The target was a thioredoxin from Gammaproteobacteria, a member of a protein family known for thiol-disulfide exchange.

Target sequence: MTEPLLDPWNDAARIAAYLEDTSTRLVIGLGAEWCSRCESVQPQFATLARAPARAEHWLWLNLEEHGELLGDFMPQTLPLLWVYEGPQLIHYGSPEALTGSLDSTAFLNAMAPLTPTPEANIRDCLVKPVWAI

Its binding site combined a helical surface with neighbouring loops, and the binder was an antibody Fv.

Starting design: VH: QVQLQESGPGLVQPSQSLSITCTVSGFSLTDYAIHWVRQSPGKGLEWLGVIYQFGNTKYNAAFISRLSISKDNSKSQVFFKMNSLQTNDTAIYFCVREDDDLIALAYWGQGTLVTVSA VL: DVLMTQTPLSLPVSLGDQASISCRSSQTLQIMPGISLVEWYLQKPGQSPKLLIYKASNRASGVPDRFSGSGSGTDFTLKISRVEAADLGVYYCFQGAKSPRTFGGGTKLEIK

Structure prediction before any mutation:
């Protein structure tokens, strides 16, 4: 069976390793219970995580439970998506145009891109010793 | 112009099922979540659940065992079904569209009265 | 569930008076710094609730500026600076921060 979504607590070491492995892609989503578009997107995100088309790993963060992983970043809009190839952020945006995406390429192509800021560098939090090692 | 209109059976007997259709216009169900709220003399306003843009749902735990919400985007219709009605389920039932920018229940249908009587 | 306690249950006024309605939640409703997911609604007889205030203090489109919302955390207030006949009805507070979303018990604004 394919692996489900990564768990930020139990998979912390694996997540940190993927953020250094240029042969893998880590897709990170951020949502909140009060955000209807986030709740709409999350099941599609989870579906894609179970059947990745390539060396992809998928992580969903919940603002209520995982907010400390944001460091000083305070989101102005939700949902948000980061895509890393190893250490490099290759996409940052909002999956606002999600209407039944069938694979990860279609899902990622539907992102509305945003400009990354230093505060939005979630990688720095995910590789810290407290979470990973 | 955003509009929502509920259509329900009016009178239901105890132990029966309730079905209400919410017909919407002025927006696409693929763009907005639809909530269900009821109003009764004994309990006031109660949030029942929501169907999100992609069709997934969340229910108030008090109703989760007997409540089902679904929709047909092409017909602009949301369907509310609640099983095992009792007399204390007598209420006005509303469908409500959320506004994403306000993060608020901004647009309400007129409501449909459902009376549960032996 | 988050309990939303409104006071008073009934608020008799004369037209032109100021009115103040309180809503207290059993848990914080702040979702981000400076943002609490509290709404206020007015329901007139035979009508659906109408959104007045969202995010605790922002007026919805078309709502007169005599309505103001304030508060943070667990204590919220709706004020009407000069009550008009069109303002009579039942006011509800509401929280969208926690599941299930919950309403206050209502405050009836009525003529003395």
């Amino acid at each position: 069976m394919t692996e489900p979504l990564l768990d930020p607590w139990n998979d912390a070491a694996r997540i940190a390793a993927y953020l250094e492995d240029t042969s893998t892609r880590l897709v990170i989503g951020l949502g909140a219970e009060w955000c209807s578009r986030c709740e709409s997107v999350q099941p599609q995100f989870a579906t894609l995580a179970r059947a990745p088309a390539r060396a992809e790993h998928w992580l969903w963060l919940n603002l209520e439970e995982h907010g400390e992983l944001l460091g000083d970043f305070m989101p102005q809009t939700l949902p948000l998506l980061w895509v890393y190839e190893g250490p490099q952020l290759i996409h940052y945006g909002s999956p606002e145009a999600l209407t039944g995406s069938l694979d990860s390429t279609a899902f990622l192509n539907a992102m509305a891109p945003l400009t990354p800021t230093p505060e939005a560098n979630i990688r720095d939090c995910l590789v810290k010793p407290v979470w990973a090692i | 112009q955003v509009q929502l209109q509920e259509s329900g059976p009016g009178l239901v007997q105890p132990s029966q099922s309730l079905s209400i259709t919410c017909t919407v216009s002025g927006f696409s169900l693929t763009d907005y979540a639809i909530h269900w709220v009821r109003q009764s003399p004994g309990k006031g306003l109660e949030w029942l659940g929501v169907i999100y843009q992609f069709g997934n749902t969340k229910y108030n735990a008090a109703f989760i065992s007997r409540l089902s919400i679904s929709k047909d985007n092409s017909k602009s219709q949301v369907f509310f079904k609640m099983n095992s009605l009792q007399t204390n389920d007598t209420a006005i039932y509303f469908c409500v569209r959320e506004d994403d920018d306000l993060i608020a229940l901004a647009y309400w249908g007129q409501g449909t009265l459902v009376t549960v009587s032996a | 569930d988050v309990l939303m306690t409104q006071t008073p249950l009934s608020l008799p006024v004369s037209l032109g008076d100021q009115a103040s309605i309180s809503c207290r939640s059993s848990q914080t409703l702040q979702i981000m710094p400076g943002i609490s997911l509290v709404e206020w609604y007015l329901q007139k007889p035979g009508q659906s609730p109408k959104l007045l205030i969202y995010k605790a203090s922002n007026r919805a489109s078309g709502v007169p500026d005599r309505f103001s919302g304030s508060g943070s955390g667990t204590d919220f207030t709706l004020k009407i600076s000069r009550v008009e006949a069109a303002d009579l009805g039942v006011y509800y507070c509401f929280q969208g921060a926690k599941s299930p979303r919950t309403f206050g018990g209502g405050t009836k604004l009525e003529i003395k």

Numbering is sequential along each chain. Antibody residues are marked HC (heavy chain) or LC (light chain), and unmarked residues belong to the target. Initially, the HC lay along the helix bearing S36, R37, E39 and S40, while the LC met loop residues W34, M74 and P75. All structures and binding outcomes described here were predicted by computer, not measured.

## Step 1: HC 53 and LC 32

With Q to S at HC position 53 and M to F at LC position 32, the variant outperformed the starting design in silico and became the incumbent. HC S53 kept a backbone hydrogen bond to S40 and added one through its hydroxyl. LC F32 retained the methionine's contacts with W34 and P75 and also reached Q76 and L78, suggesting that a broad ring suited these loops. Either change could have supplied the gain.

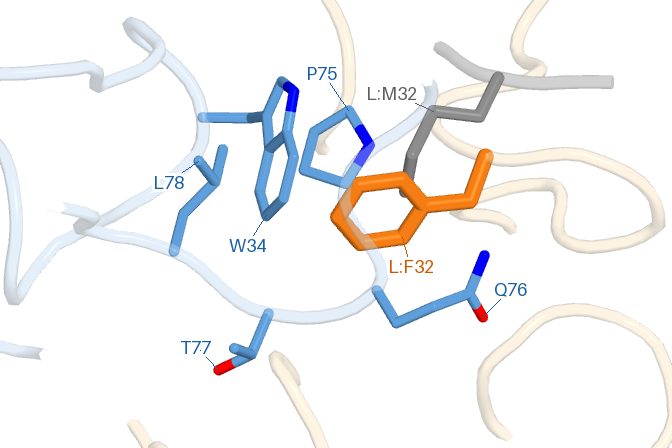
M to F at LC position 32 near W34, P75, Q76 and L78, with the old side chain gray, the new one orange and target residues blue. Each close-up shows one of several predicted models, with close polar atoms joined by dashes; the discussion ignores those that don't recur across predictions.

## Step 2: HC 35, HC 58 and LC 31

Combining H to S at HC position 35, K to Y at HC position 58 and I to K at LC position 31 gave a design that greatly underperformed the incumbent in silico. It could not be placed reliably on the target. Tyrosine could not replace the salt bridge from HC K58 to E39, and lysine put a charge where LC I31 had rested against W34, so both were plausible liabilities.

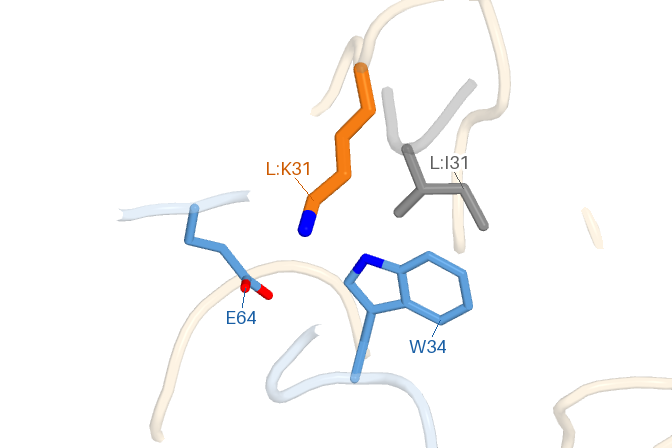
I to K at LC position 31 near W34 and E64, with the variant laid onto the earlier pose.

## Step 3: HC 98 and LC 31

The pairing of E to F at HC position 98 with I to V at LC position 31 underperformed in silico. HC F98 lay against S36 but could not form the glutamate's hydrogen bond, while the smaller LC V31 still met W34. Losing the polar interaction may have contributed.

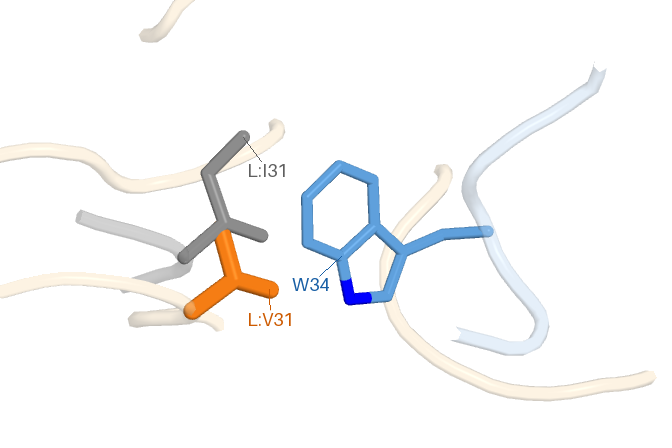
I to V at LC position 31 beside W34.

## Step 4: HC 33, HC 54 and LC 33

This step changed A to R at HC position 33, F to N at HC position 54 and P to V at LC position 33, and underperformed by a wide margin in silico. No dependable binding arrangement emerged. Arginine may have crowded the space near S36, while the other changes removed the HC F54 ring from S40, P43 and Q44 and the rigid LC P33 from M74.

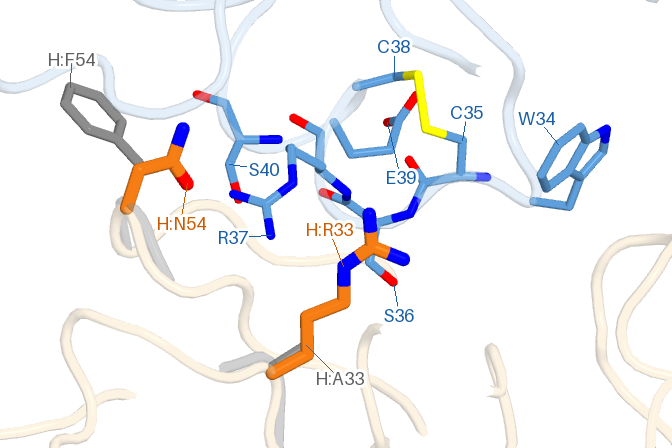
F to N at HC position 54 and A to R at HC position 33 near S36 and S40, superimposed on the earlier pose.

## Step 5: HC 98

A single change, E to D at HC position 98, underperformed the incumbent in silico. Both acids hydrogen-bonded to S36, so the contacts did not explain the difference. The longer glutamate perhaps reached the hydroxyl with better geometry.

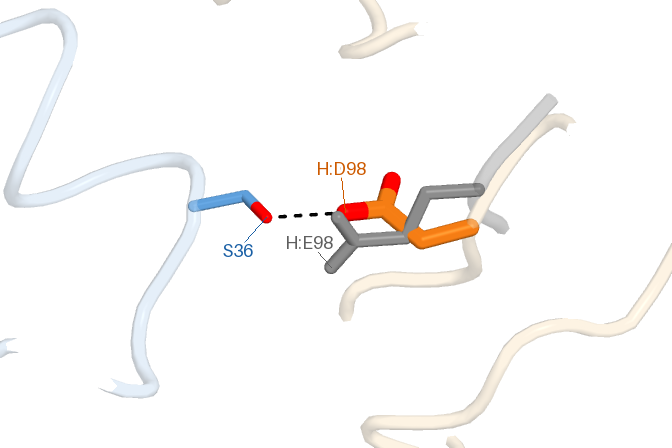
E to D at HC position 98 beside S36.

## Step 6: HC 54, HC 98 and HC 103

An HC variant carrying F to A at position 54, E to Y at position 98 and I to F at position 103 underperformed heavily in silico. HC A54 still touched S40 but no longer reached P43 or Q44. HC Y98 traded the S36 hydrogen bond for one to the W34 backbone, and HC F103 stayed against W34. The new rings apparently did not make up for what was lost.

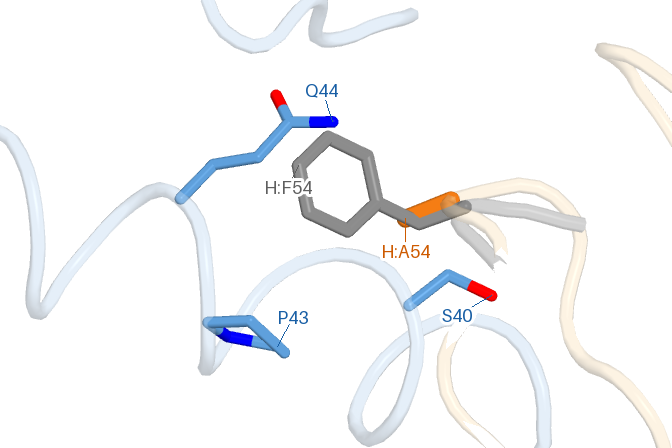
F to A at HC position 54 near S40, P43 and Q44.

## Step 7: LC 97

Changing A to K at LC position 97 produced a design that outperformed the incumbent in silico and replaced it. The alanine had only grazed W34, and the lysine grazed both W34 and E64. Attraction to the acidic E64 was a possible reason for the gain, although no salt bridge was seen.

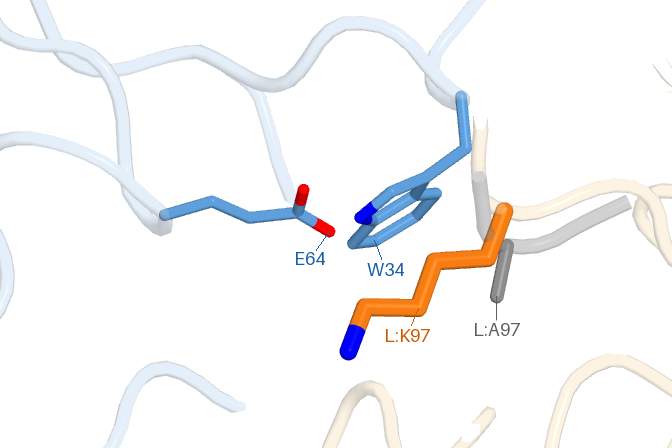
A to K at LC position 97 near W34 and E64.

## Step 8: HC 53, HC 54 and HC 100

Three HC changes, S to Q at position 53, F to L at position 54 and D to W at position 100, together outperformed the incumbent in silico and were carried forward. The restored HC Q53 gave up the serine's hydroxyl bond but lay against R37, S40 and L98. HC L54 left P43 and Q44 for V41, L98 and T99, a largely nonpolar patch suited to leucine, and made a backbone hydrogen bond to S40.

HC W100 rested on R37, where the aspartate had by then held no steady contact, and an indole ring is a common partner for arginine. Elsewhere, LC S99 gained a backbone hydrogen bond to E33, HC K58 lost a salt bridge to that residue, and LC F32 shifted from Q76 and L78 toward M74. No single change could be credited.

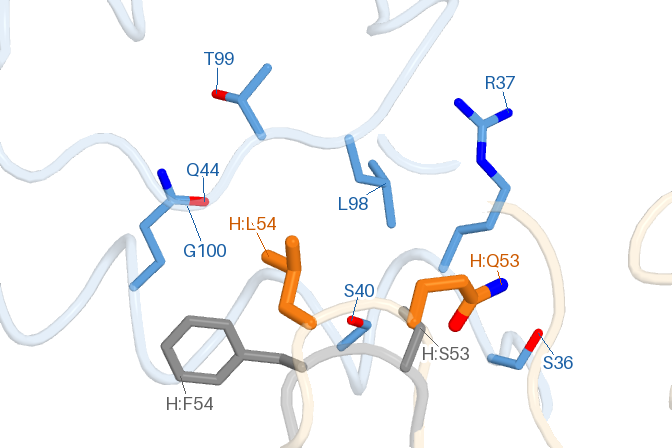
F to L at HC position 54 and S to Q at HC position 53 near R37, S40, L98 and T99.

## Step 9: HC 54, LC 32 and LC 96

With L to Q at HC position 54, F to A at LC position 32 and G to Q at LC position 96, the design underperformed in silico. The polar HC Q54 lost V41 and L98, and LC A32 kept M74 but lost W34, L63 and P75. LC 96 remained marginal to W34. Reduced nonpolar contact on both chains was the likely cost.

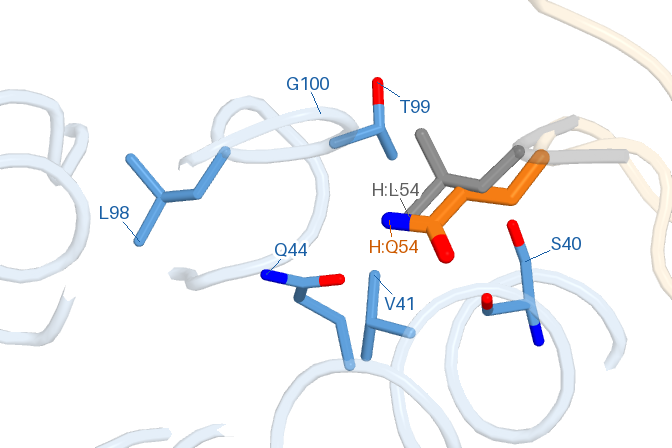
L to Q at HC position 54 near S40, V41, L98 and T99.

## Step 10: HC 33 and HC 54

Changing A to P at HC position 33 and L to A at HC position 54 yielded a variant that underperformed in silico. HC P33 met S36 more fully than alanine had, but HC A54 fell short of V41, L98 and T99. The neighbouring HC Q53 also lost its hydrogen bond to S40, suggesting a looser fit of that loop.

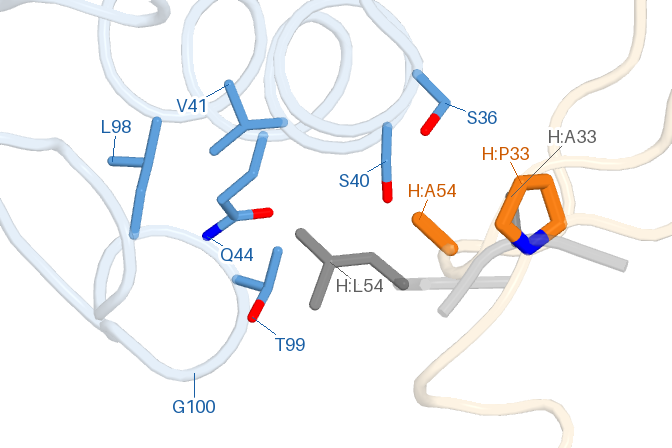
L to A at HC position 54 and A to P at HC position 33 near S36, S40, V41 and L98.

## Step 11: HC 33 and LC 37

The variant with A to L at HC position 33 and L to V at LC position 37 underperformed severely in silico. HC L33 pressed against S36, while HC Q53 and HC L54 lost their backbone hydrogen bonds to S40, as though the added bulk had displaced them. The shorter LC V37 no longer held W34, offering another possible cause.

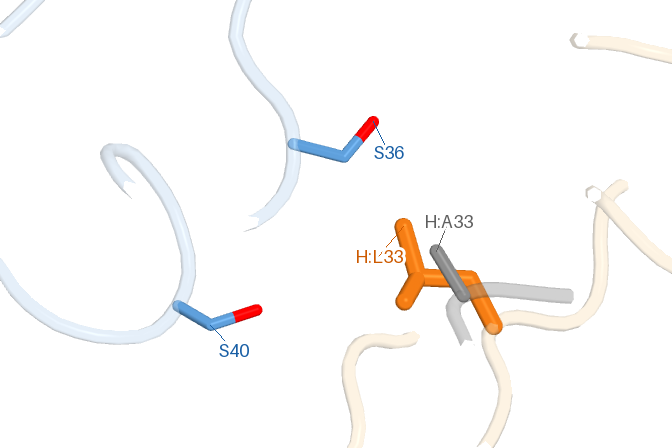
A to L at HC position 33 near S36 and S40.

## Step 12: HC 54 and LC 31

Together, L to S at HC position 54 and I to L at LC position 31 greatly underperformed the incumbent in silico. The modelled complex was too uncertain to interpret. Serine presumably could not cover the patch around V41 and L98, and leucine's different branching may have fitted W34 less well.

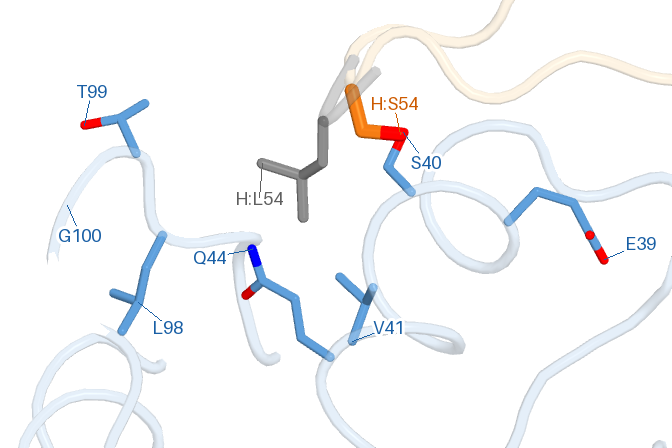
L to S at HC position 54 near S40, V41, L98 and T99, with the variant placed on the earlier pose.

## Step 13: HC 54 and HC 103

This step introduced L to K at HC position 54 and I to R at HC position 103, and the result underperformed by a large margin in silico. The antibody adopted a different pose, with salt bridges from HC K54 to D7 and from HC R103 to E65. The charged side chains seemed ill suited to the former nonpolar partners, including V41, L98 and W34.

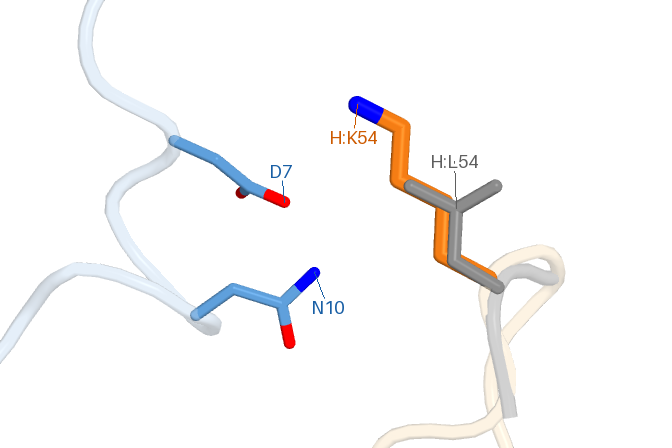
L to K at HC position 54 near D7 and N10, with the old binder laid onto the new pose.

## Step 14: HC 54 and LC 101

A design bearing L to I at HC position 54 and R to V at LC position 101 underperformed in silico. HC I54 lay against S40 and P43 instead of V41, L98 and T99, and LC V101 lacked the arginine's faint contact with W34. Shape may therefore have mattered at HC 54 as well as hydrophobicity, though the changes were not separated.

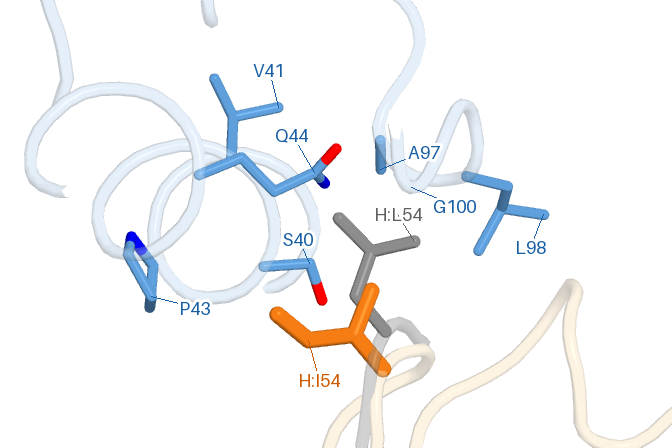
L to I at HC position 54 near S40, V41, P43 and L98.

## Step 15: HC 53, HC 100 and LC 97

Combining Q to T at HC position 53, W to S at HC position 100 and K to W at LC position 97 gave a variant that underperformed sharply in silico. No trustworthy pose was obtained. The changes removed side chains that had covered R37 and a positive charge near E33 and E64, any of which could have mattered.

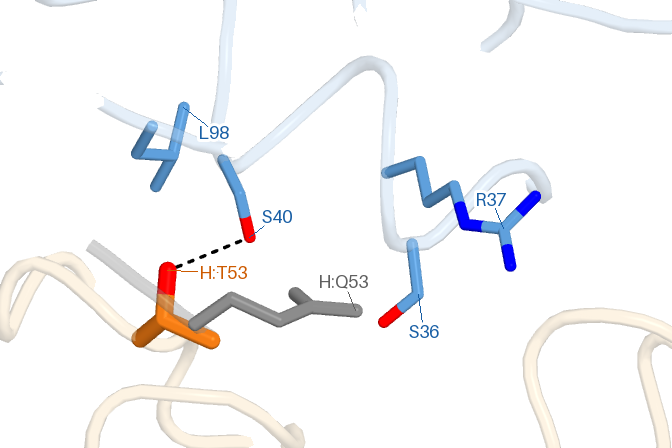
Q to T at HC position 53 near S36, R37, S40 and L98.

## The resulting design

The design from step 8 was the best overall and far outperformed the start in silico. It retained F to L at HC position 54, D to W at HC position 100, M to F at LC position 32 and A to K at LC position 97, and its interface was predicted with confidence.

Final design: VH: QVQLQESGPGLVQPSQSLSITCTVSGFSLTDYAIHWVRQSPGKGLEWLGVIYQLGNTKYNAAFISRLSISKDNSKSQVFFKMNSLQTNDTAIYFCVREDWDLIALAYWGQGTLVTVSA VL: DVLMTQTPLSLPVSLGDQASISCRSSQTLQIFPGISLVEWYLQKPGQSPKLLIYKASNRASGVPDRFSGSGSGTDFTLKISRVEAADLGVYYCFQGKKSPRTFGGGTKLEIK

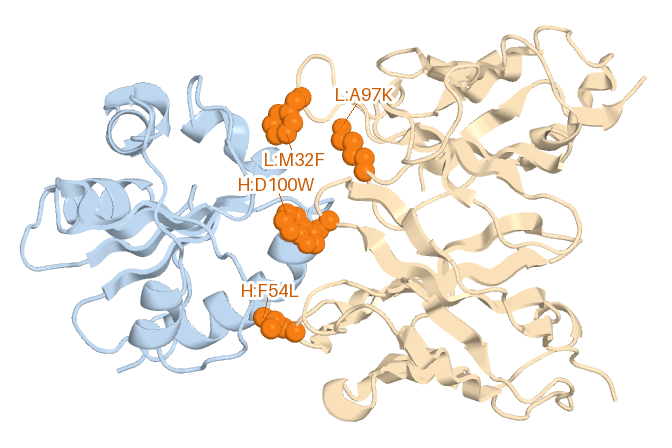
The final complex, with the target pale blue, the binder pale orange and side chains differing from the start shown as orange spheres.

On the target's loops, the predictions favored nonpolar cover for W34 from HC I103, LC I31, LC L37 and an aromatic LC F32, with LC P33 against M74 and a lysine at LC 97 near E64. Along the helix, they favored leucine at HC 54 reaching V41 and L98, together with HC Q53 and HC W100 against R37. HC Y52 lay across the helix, while HC N56 and HC K58 gave E39 polar partners, and S36 was better served by glutamate than aspartate at HC 98.

The predictions disfavored designs with small, polar or charged residues at HC 54, more bulk at HC 33, or shorter or charged replacements for the nonpolar residues around W34. These cautions came from combined changes, so the share of each position remained an inference.